Student: How does an antibody cover a surface where acidic side chains, which are costly to bury without partners, lie beside hydrophobic patches? That is the problem at this mostly helical site on a DUF3806 domain-containing protein from Corynebacterium.

The target is: MFTDIDDATRAHIDRDLAEAAVAGINGSISDIVASFEETLGEYLALDPDLQRAYPRGDTARIFGTALGDAFIREHGFQWQMLNDDYGTDLVVASPSRDMYTAPLVVVDTRFEDDETGKLTAFIAQFLGE

The starting Fv is: VH: QVQLQESGPGLVKPSETLSLTCTVSGFFSSLLHWHWVRQAPGKGLEWLGVIVGKDFAVYNTPFTSRLTISVDTSKNQFSLKLSSVTAADTAVYYCARNESHLLLHWGQGTLVTVSS VL: EIVLTQSPDFQSVTPKEKVTITCRASQSSDSSPHWYQQKPDQSPKLLIKHTSTLMSGIPSRFSGSGSGTDFTLTINSLEAEDAATYYCQQKPRPTRTFGQGTKLEIK

The two are predicted to dock like this:
């Protein structure tokens, strides 16, 4: 079940997008994904102790929010809350709701990978490219 | 436009701590990378280290025991402390900020001389 | 650790001539090098990102090329204002490294 985001969620998104703009990650989906893959490559090169200290939460939040906004700008998606028997996710969804993704979760999960490129591949498959 | 400005003492005595501050126009982002680079007189550029966001720092190997980089987001500042300085630490010190992984925004540089 | 070695260290050049500066990495890397210009008493300025992409406002007489471990900065028709020191830079993750620099002076 899709529901509209509340004002508090909107305010958090707006703050995250302002942070993304300052960092220069407010362009196209392709630009944001490429910048993230470079960031992930730097993370994967860190020794394990440095990886544990890395600001993964903030990084995934800002990149994920920027990516979600790019879906809105390029494909007419909308921010929605997806509620089902398994929980609640912040997603971007197409107008018909037949396509959706949780960009913050998709980006955060990449920090569990052992190589770069999986976000790029996900986006290509998701958009049928 | 982003502007960075280094400040701090121009003269530091040997064995003391060199302390510099970079003041940044604009607001903070958790994704910004804040760099220090130095250049000894007549020499090339030497990267010292980076801090990401508030507290994740990586230092160039020769400096890991002497260098601390920190951020004060309330003042839009980040700082360098280099302990136990010698004449070899005499240099122009630059602060720099990334944009999309590029060292695009540089301060004007400040000369620090280490001398008795 | 990647060491970037530039050639030449110094070159005295004539206006309107073509100038080529090389940067060689001690080993291959995934990241593409960048080129910086530093005029006397100025901070470095990014000229070329990712081997070959000119930054906005940089004259078209500057170009970059290369792959693997060998990279080049070319100035096709040198002007007097191009007298500066040029640095290649690479990101051998998670750190940064600069070449030792190439100083160009006008004859």

Tutor: We can compare mutants, bearing in mind that every structure and outcome here is computed rather than measured. Numbering runs sequentially along each chain, without an antibody scheme.

Student: What does heavy-chain L32H do? That CDR-H1 leucine rests against target Val22 and Ala23.

Tutor: Predicted affinity decreases, so leucine stays. The mutant cannot be placed reliably, but a polar ring may suit those nonpolar side chains poorly.

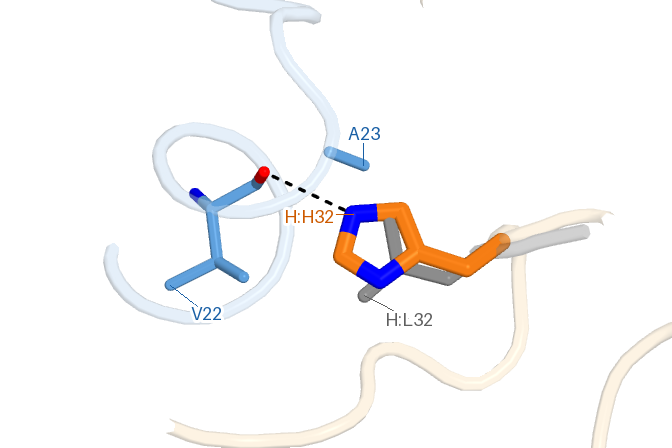
Heavy-chain L32H is shown with the old side chain gray, the new one orange, and target Val22 and Ala23 blue. In every panel, a dashed line is a polar contact in that particular model; the text counts only contacts that most of the models share.

Student: And heavy-chain F28Y+L32Y? It changes the same leucine, plus a phenylalanine that grazes target Glu19.

Tutor: Predicted binding is greatly reduced, and the pose is uncertain. Tyrosine may be too bulky at position 32, though either substitution could be responsible.

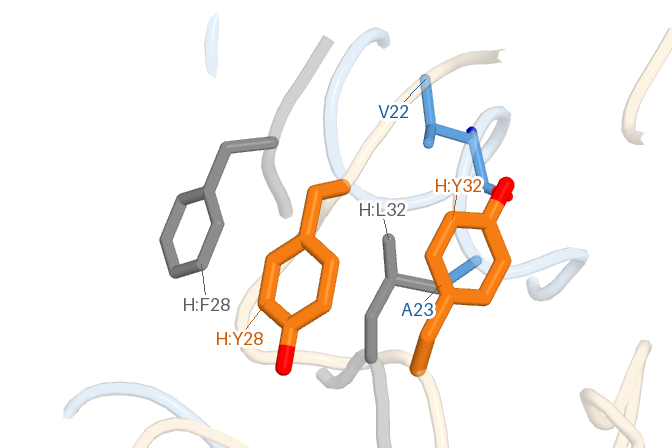
Heavy-chain F28Y+L32Y is shown with target Val22 and Ala23.

Student: In CDR-L3, Pro94 touches target Leu46, and Arg96 forms a salt bridge with target Glu42. What about light-chain P94F+R96Y?

Tutor: This is expected to be a weaker binder than the start. No dependable structure emerges, but tyrosine cannot supply arginine's positive charge, which plausibly contributes.

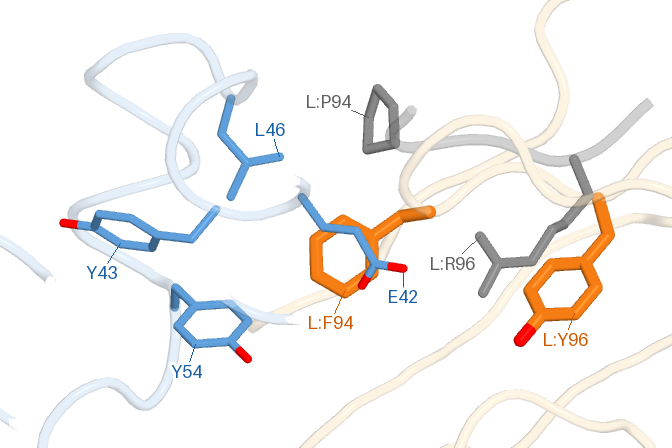
Light-chain P94F+R96Y appears with target Glu42, Tyr43, Leu46 and Tyr54.

Student: Heavy-chain Val52 brushes target Pro55, while heavy-chain Arg97 hydrogen-bonds to the backbone of target Val22. How does V52T+R97G fare?

Tutor: Predicted affinity decreases, so we keep the start. The new contacts are unclear, although glycine has no side chain to make that bond and may loosen CDR-H3.

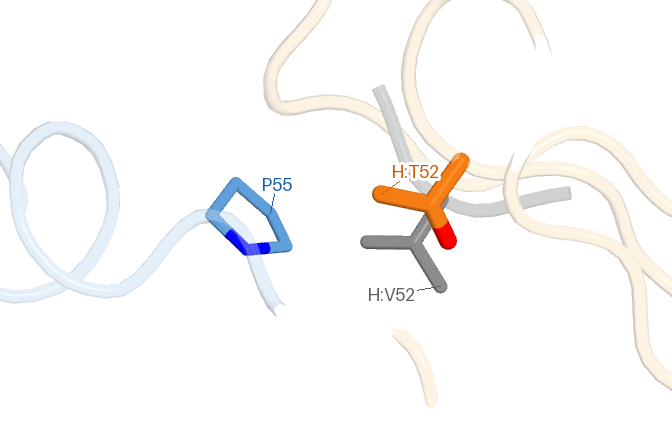
Heavy-chain V52T is drawn beside target Pro55.

Student: What about heavy-chain F56V + light-chain P94L? The CDR-H2 phenylalanine lies against target Leu46, Leu50, Ala53, Tyr54 and Pro55, and the proline meets that same Leu46.

Tutor: Predicted affinity increases greatly, making this the best design so far. The valine keeps the phenylalanine's partners except Pro55, and the leucine rests on target Glu42. Heavy-chain Val52 gains target Tyr54. Heavy-chain Ser30 reaches target Pro55 and Asp58, while CDR-H1 gives up some contacts with target Glu19 and Val22. A smaller residue at 56 may let the loops settle differently, but the credit belongs to the pair.

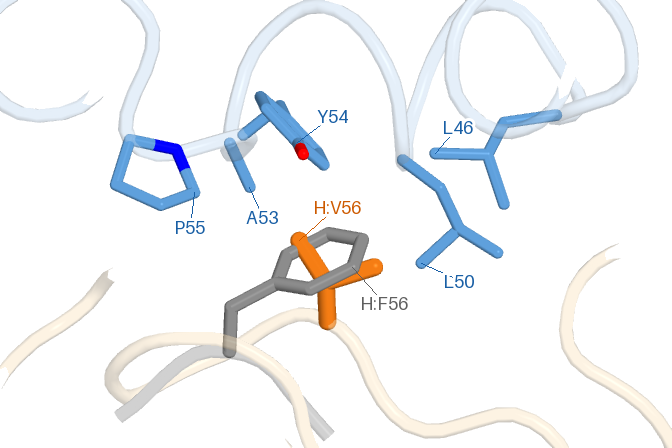
Heavy-chain F56V is shown among target Leu46, Leu50, Ala53, Tyr54 and Pro55.

Student: From there, what does heavy-chain V56Y+S100D do? The valine occupies that hydrophobic patch, and the CDR-H3 serine shares a backbone-to-backbone hydrogen bond with target Ala23.

Tutor: The modelled interface deteriorates sharply, with no trustworthy arrangement to inspect. Tyrosine might crowd the patch, and aspartate might be repelled by the acidic target.

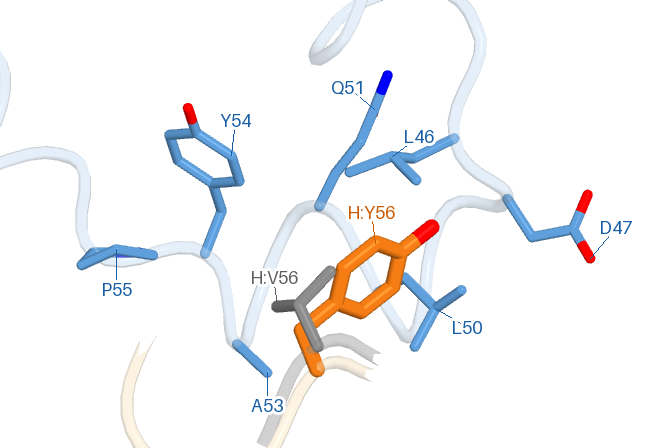
Heavy-chain V56Y is laid onto the earlier design's pose, near target Leu46, Leu50, Ala53 and Tyr54.

Student: And heavy-chain D55G+V56I? Next to that valine, the aspartate only skims target Leu50 and Ala53.

Tutor: Predicted binding is much reduced. Isoleucine touches the same residues as valine, glycine makes no lasting contact, and heavy-chain Val52 loses target Tyr54. Those small changes do not explain so large a drop.

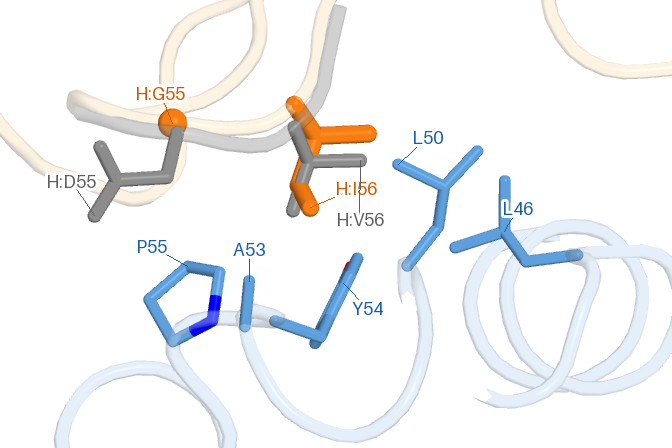
Heavy-chain D55G+V56I appears with target Leu46, Leu50, Ala53, Tyr54 and Pro55.

Student: Heavy-chain Leu32 now leans on target Ala23, and heavy-chain Glu99 lightly touches target Val22, Ala23 and Gly24. What happens with L32I+E99Q?

Tutor: Predicted binding is improved, and both substitutions carry forward. The new side chains only graze that stretch, while heavy-chain Ser100 gains contact with target Gly24. Removing a negative charge near an acidic surface may be what helps.

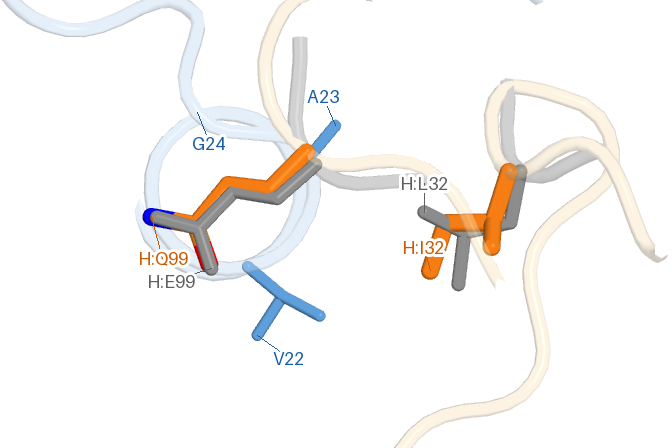
Heavy-chain L32I+E99Q is drawn with target Val22, Ala23 and Gly24.

Student: What if heavy-chain I32L reverses just the isoleucine, which brushes target Val22 and Ala23?

Tutor: Predicted binding is essentially unchanged, so isoleucine stays. Leucine rests on target Ala23 again, and heavy-chain Ser100 loses target Gly24. Since the isomers seem interchangeable, E99Q probably supplies the preceding gain.

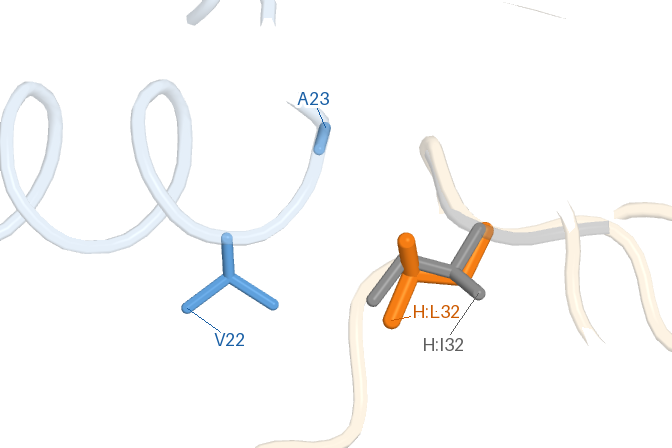
Heavy-chain I32L is shown beside target Val22 and Ala23.

Student: How about heavy-chain S29N+V56W? The serine hydrogen-bonds to target Glu19, and the valine still meets target Leu46, Leu50, Ala53 and Tyr54.

Tutor: That mutant is expected to be a far weaker binder. Its placement is unresolved. Tryptophan may be too large for the patch, though asparagine could also hurt.

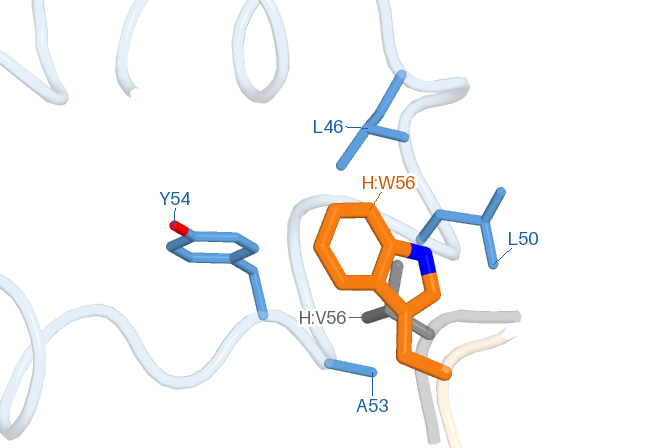
Heavy-chain V56W appears among target Leu46, Leu50, Ala53 and Tyr54.

Student: And heavy-chain R97G + light-chain R93Y? The first arginine bonds to the backbone of target Val22. The second bonds to that of target Gly41 and lies along target Glu42 and Ala45.

Tutor: Predicted affinity decreases steeply. Glycine holds no stable contact, and tyrosine keeps Glu42 and Ala45 but loses Gly41. Heavy-chain His101 also leaves target Ser35 and presses against Glu42. Losing positive charge and backbone hydrogen bonds is a likely cause, though neither arginine is tested alone.

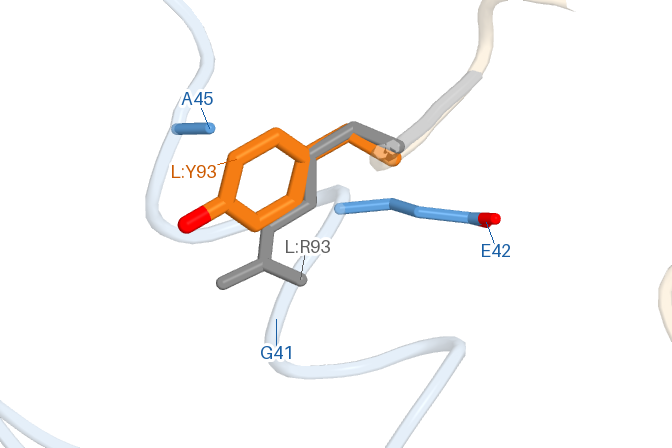
Light-chain R93Y is drawn with target Gly41, Glu42 and Ala45.

Student: Heavy-chain Ser100 has its backbone bond to target Ala23 and touches target Gly24. What does S100N do?

Tutor: The modelled interface improves, and this becomes the best design so far. Asparagine keeps those contacts and adds hydrogen bonds to target Ser35 and the Gly24 backbone. Its longer amide side chain probably reaches partners that serine cannot. Elsewhere, heavy-chain Ser30 switches its hydrogen bonding from target Asp58 to Thr59, and light-chain Lys91 settles against target Glu38.

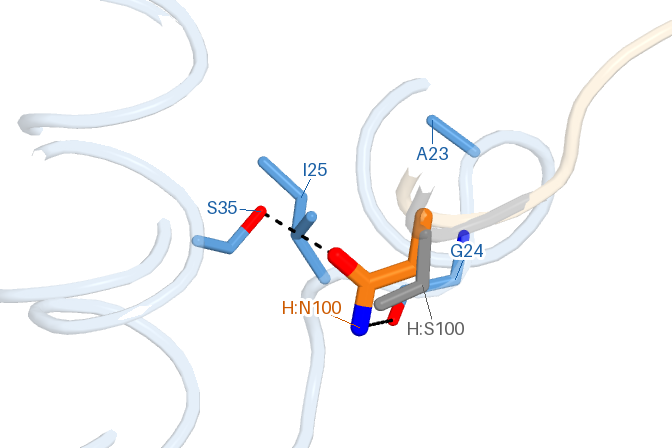
Heavy-chain S100N is shown with target Ala23, Gly24, Ile25 and Ser35.

Student: What about heavy-chain S29K+V52F? The serine bonds to target Glu19, and the valine sits against target Tyr54 and Pro55.

Tutor: Predicted binding is reduced. Lysine touches Glu19 without a hydrogen bond or salt bridge, and phenylalanine meets target Glu42 instead of valine's partners. CDR-L3 gains some packing, but heavy-chain Ser30 loses its bonds to target Thr59, and heavy-chain His101 loses one to target Ser35. The ring may push the antibody away from those polar partners.

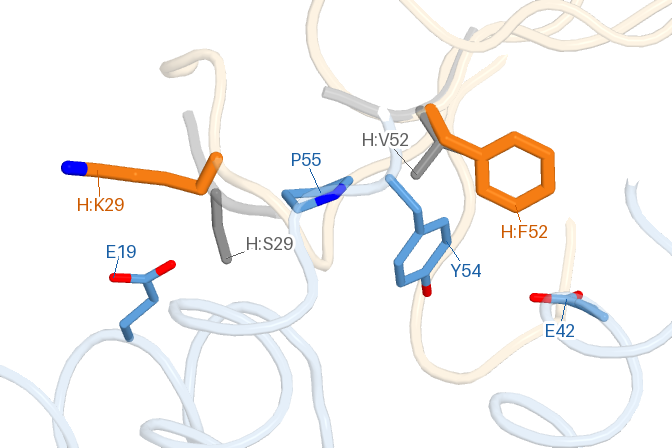
Heavy-chain S29K+V52F appears with target Glu19, Glu42, Tyr54 and Pro55.

Student: And heavy-chain S29T+H101Y? Besides that serine, it changes a histidine that hydrogen-bonds to target Ser35, Thr39 and Glu42 and touches target Glu38.

Tutor: Predicted affinity decreases. Threonine preserves the bond to target Glu19. Tyrosine packs in the histidine's place but bonds only to Thr39, and heavy-chain Asn100 loses its bond to target Gly24. The thinner hydrogen-bond network seems the likeliest cause.

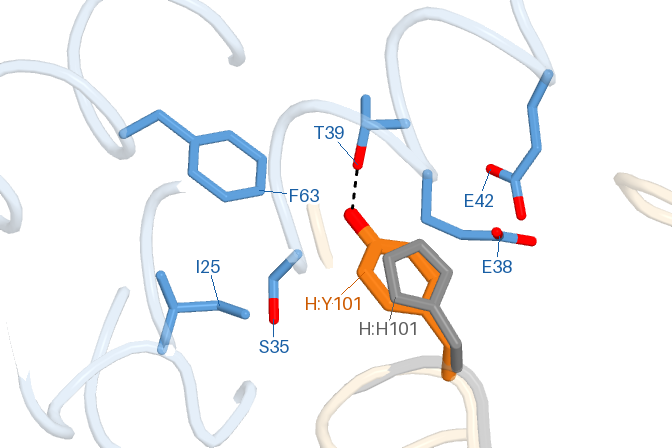
Heavy-chain H101Y is drawn with target Ile25, Ser35, Glu38, Thr39, Glu42 and Phe63.

Student: Which design comes out best overall?

Tutor: The one with heavy-chain L32I+F56V+E99Q+S100N and light-chain P94L. It is expected to be a much stronger binder than the start, and its interface is modelled with confidence.

Its sequence is: VH: QVQLQESGPGLVKPSETLSLTCTVSGFFSSLIHWHWVRQAPGKGLEWLGVIVGKDVAVYNTPFTSRLTISVDTSKNQFSLKLSSVTAADTAVYYCARNQNHLLLHWGQGTLVTVSS VL: EIVLTQSPDFQSVTPKEKVTITCRASQSSDSSPHWYQQKPDQSPKLLIKHTSTLMSGIPSRFSGSGSGTDFTLTINSLEAEDAATYYCQQKPRLTRTFGQGTKLEIK

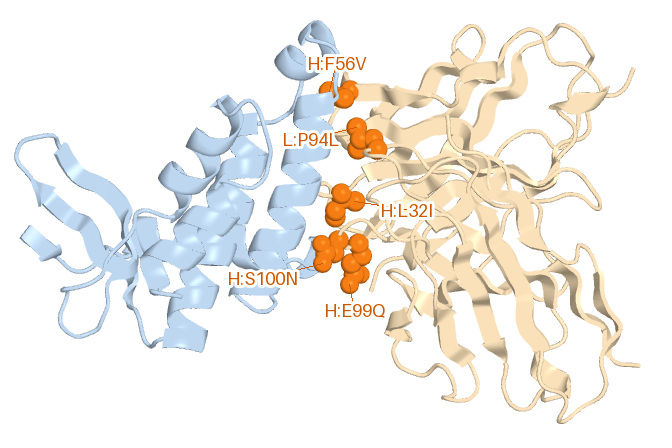
The final complex shows the target in pale blue and the binder in pale orange, with side chains that differ from the start as orange spheres.

Student: So what does this target want from a binder?

Tutor: The predictions favor aliphatic residues on its hydrophobic patches: heavy-chain Val52 and Val56 around target Tyr54, and leucine or isoleucine at heavy-chain 32. Heavy-chain Leu31, never varied here, nestles against target Ile25, Ile62 and Phe63.

They also favor hydrogen bonding from heavy-chain Asn100 and His101 around target Ser35, a small hydroxyl side chain at heavy-chain 29 for target Glu19, and neutral glutamine at heavy-chain 99. Positive charge appears to suit the site, with light-chain Lys91 pairing with target Glu38 and Glu42, and arginines retained at light-chain 93 and 96 and heavy-chain 97.

The predictions argue against removing those arginines, placing acidic residues at heavy-chain 99 or 100, or putting aromatic rings at heavy-chain 32, 52 or 56, although most of those cautions rest on paired substitutions.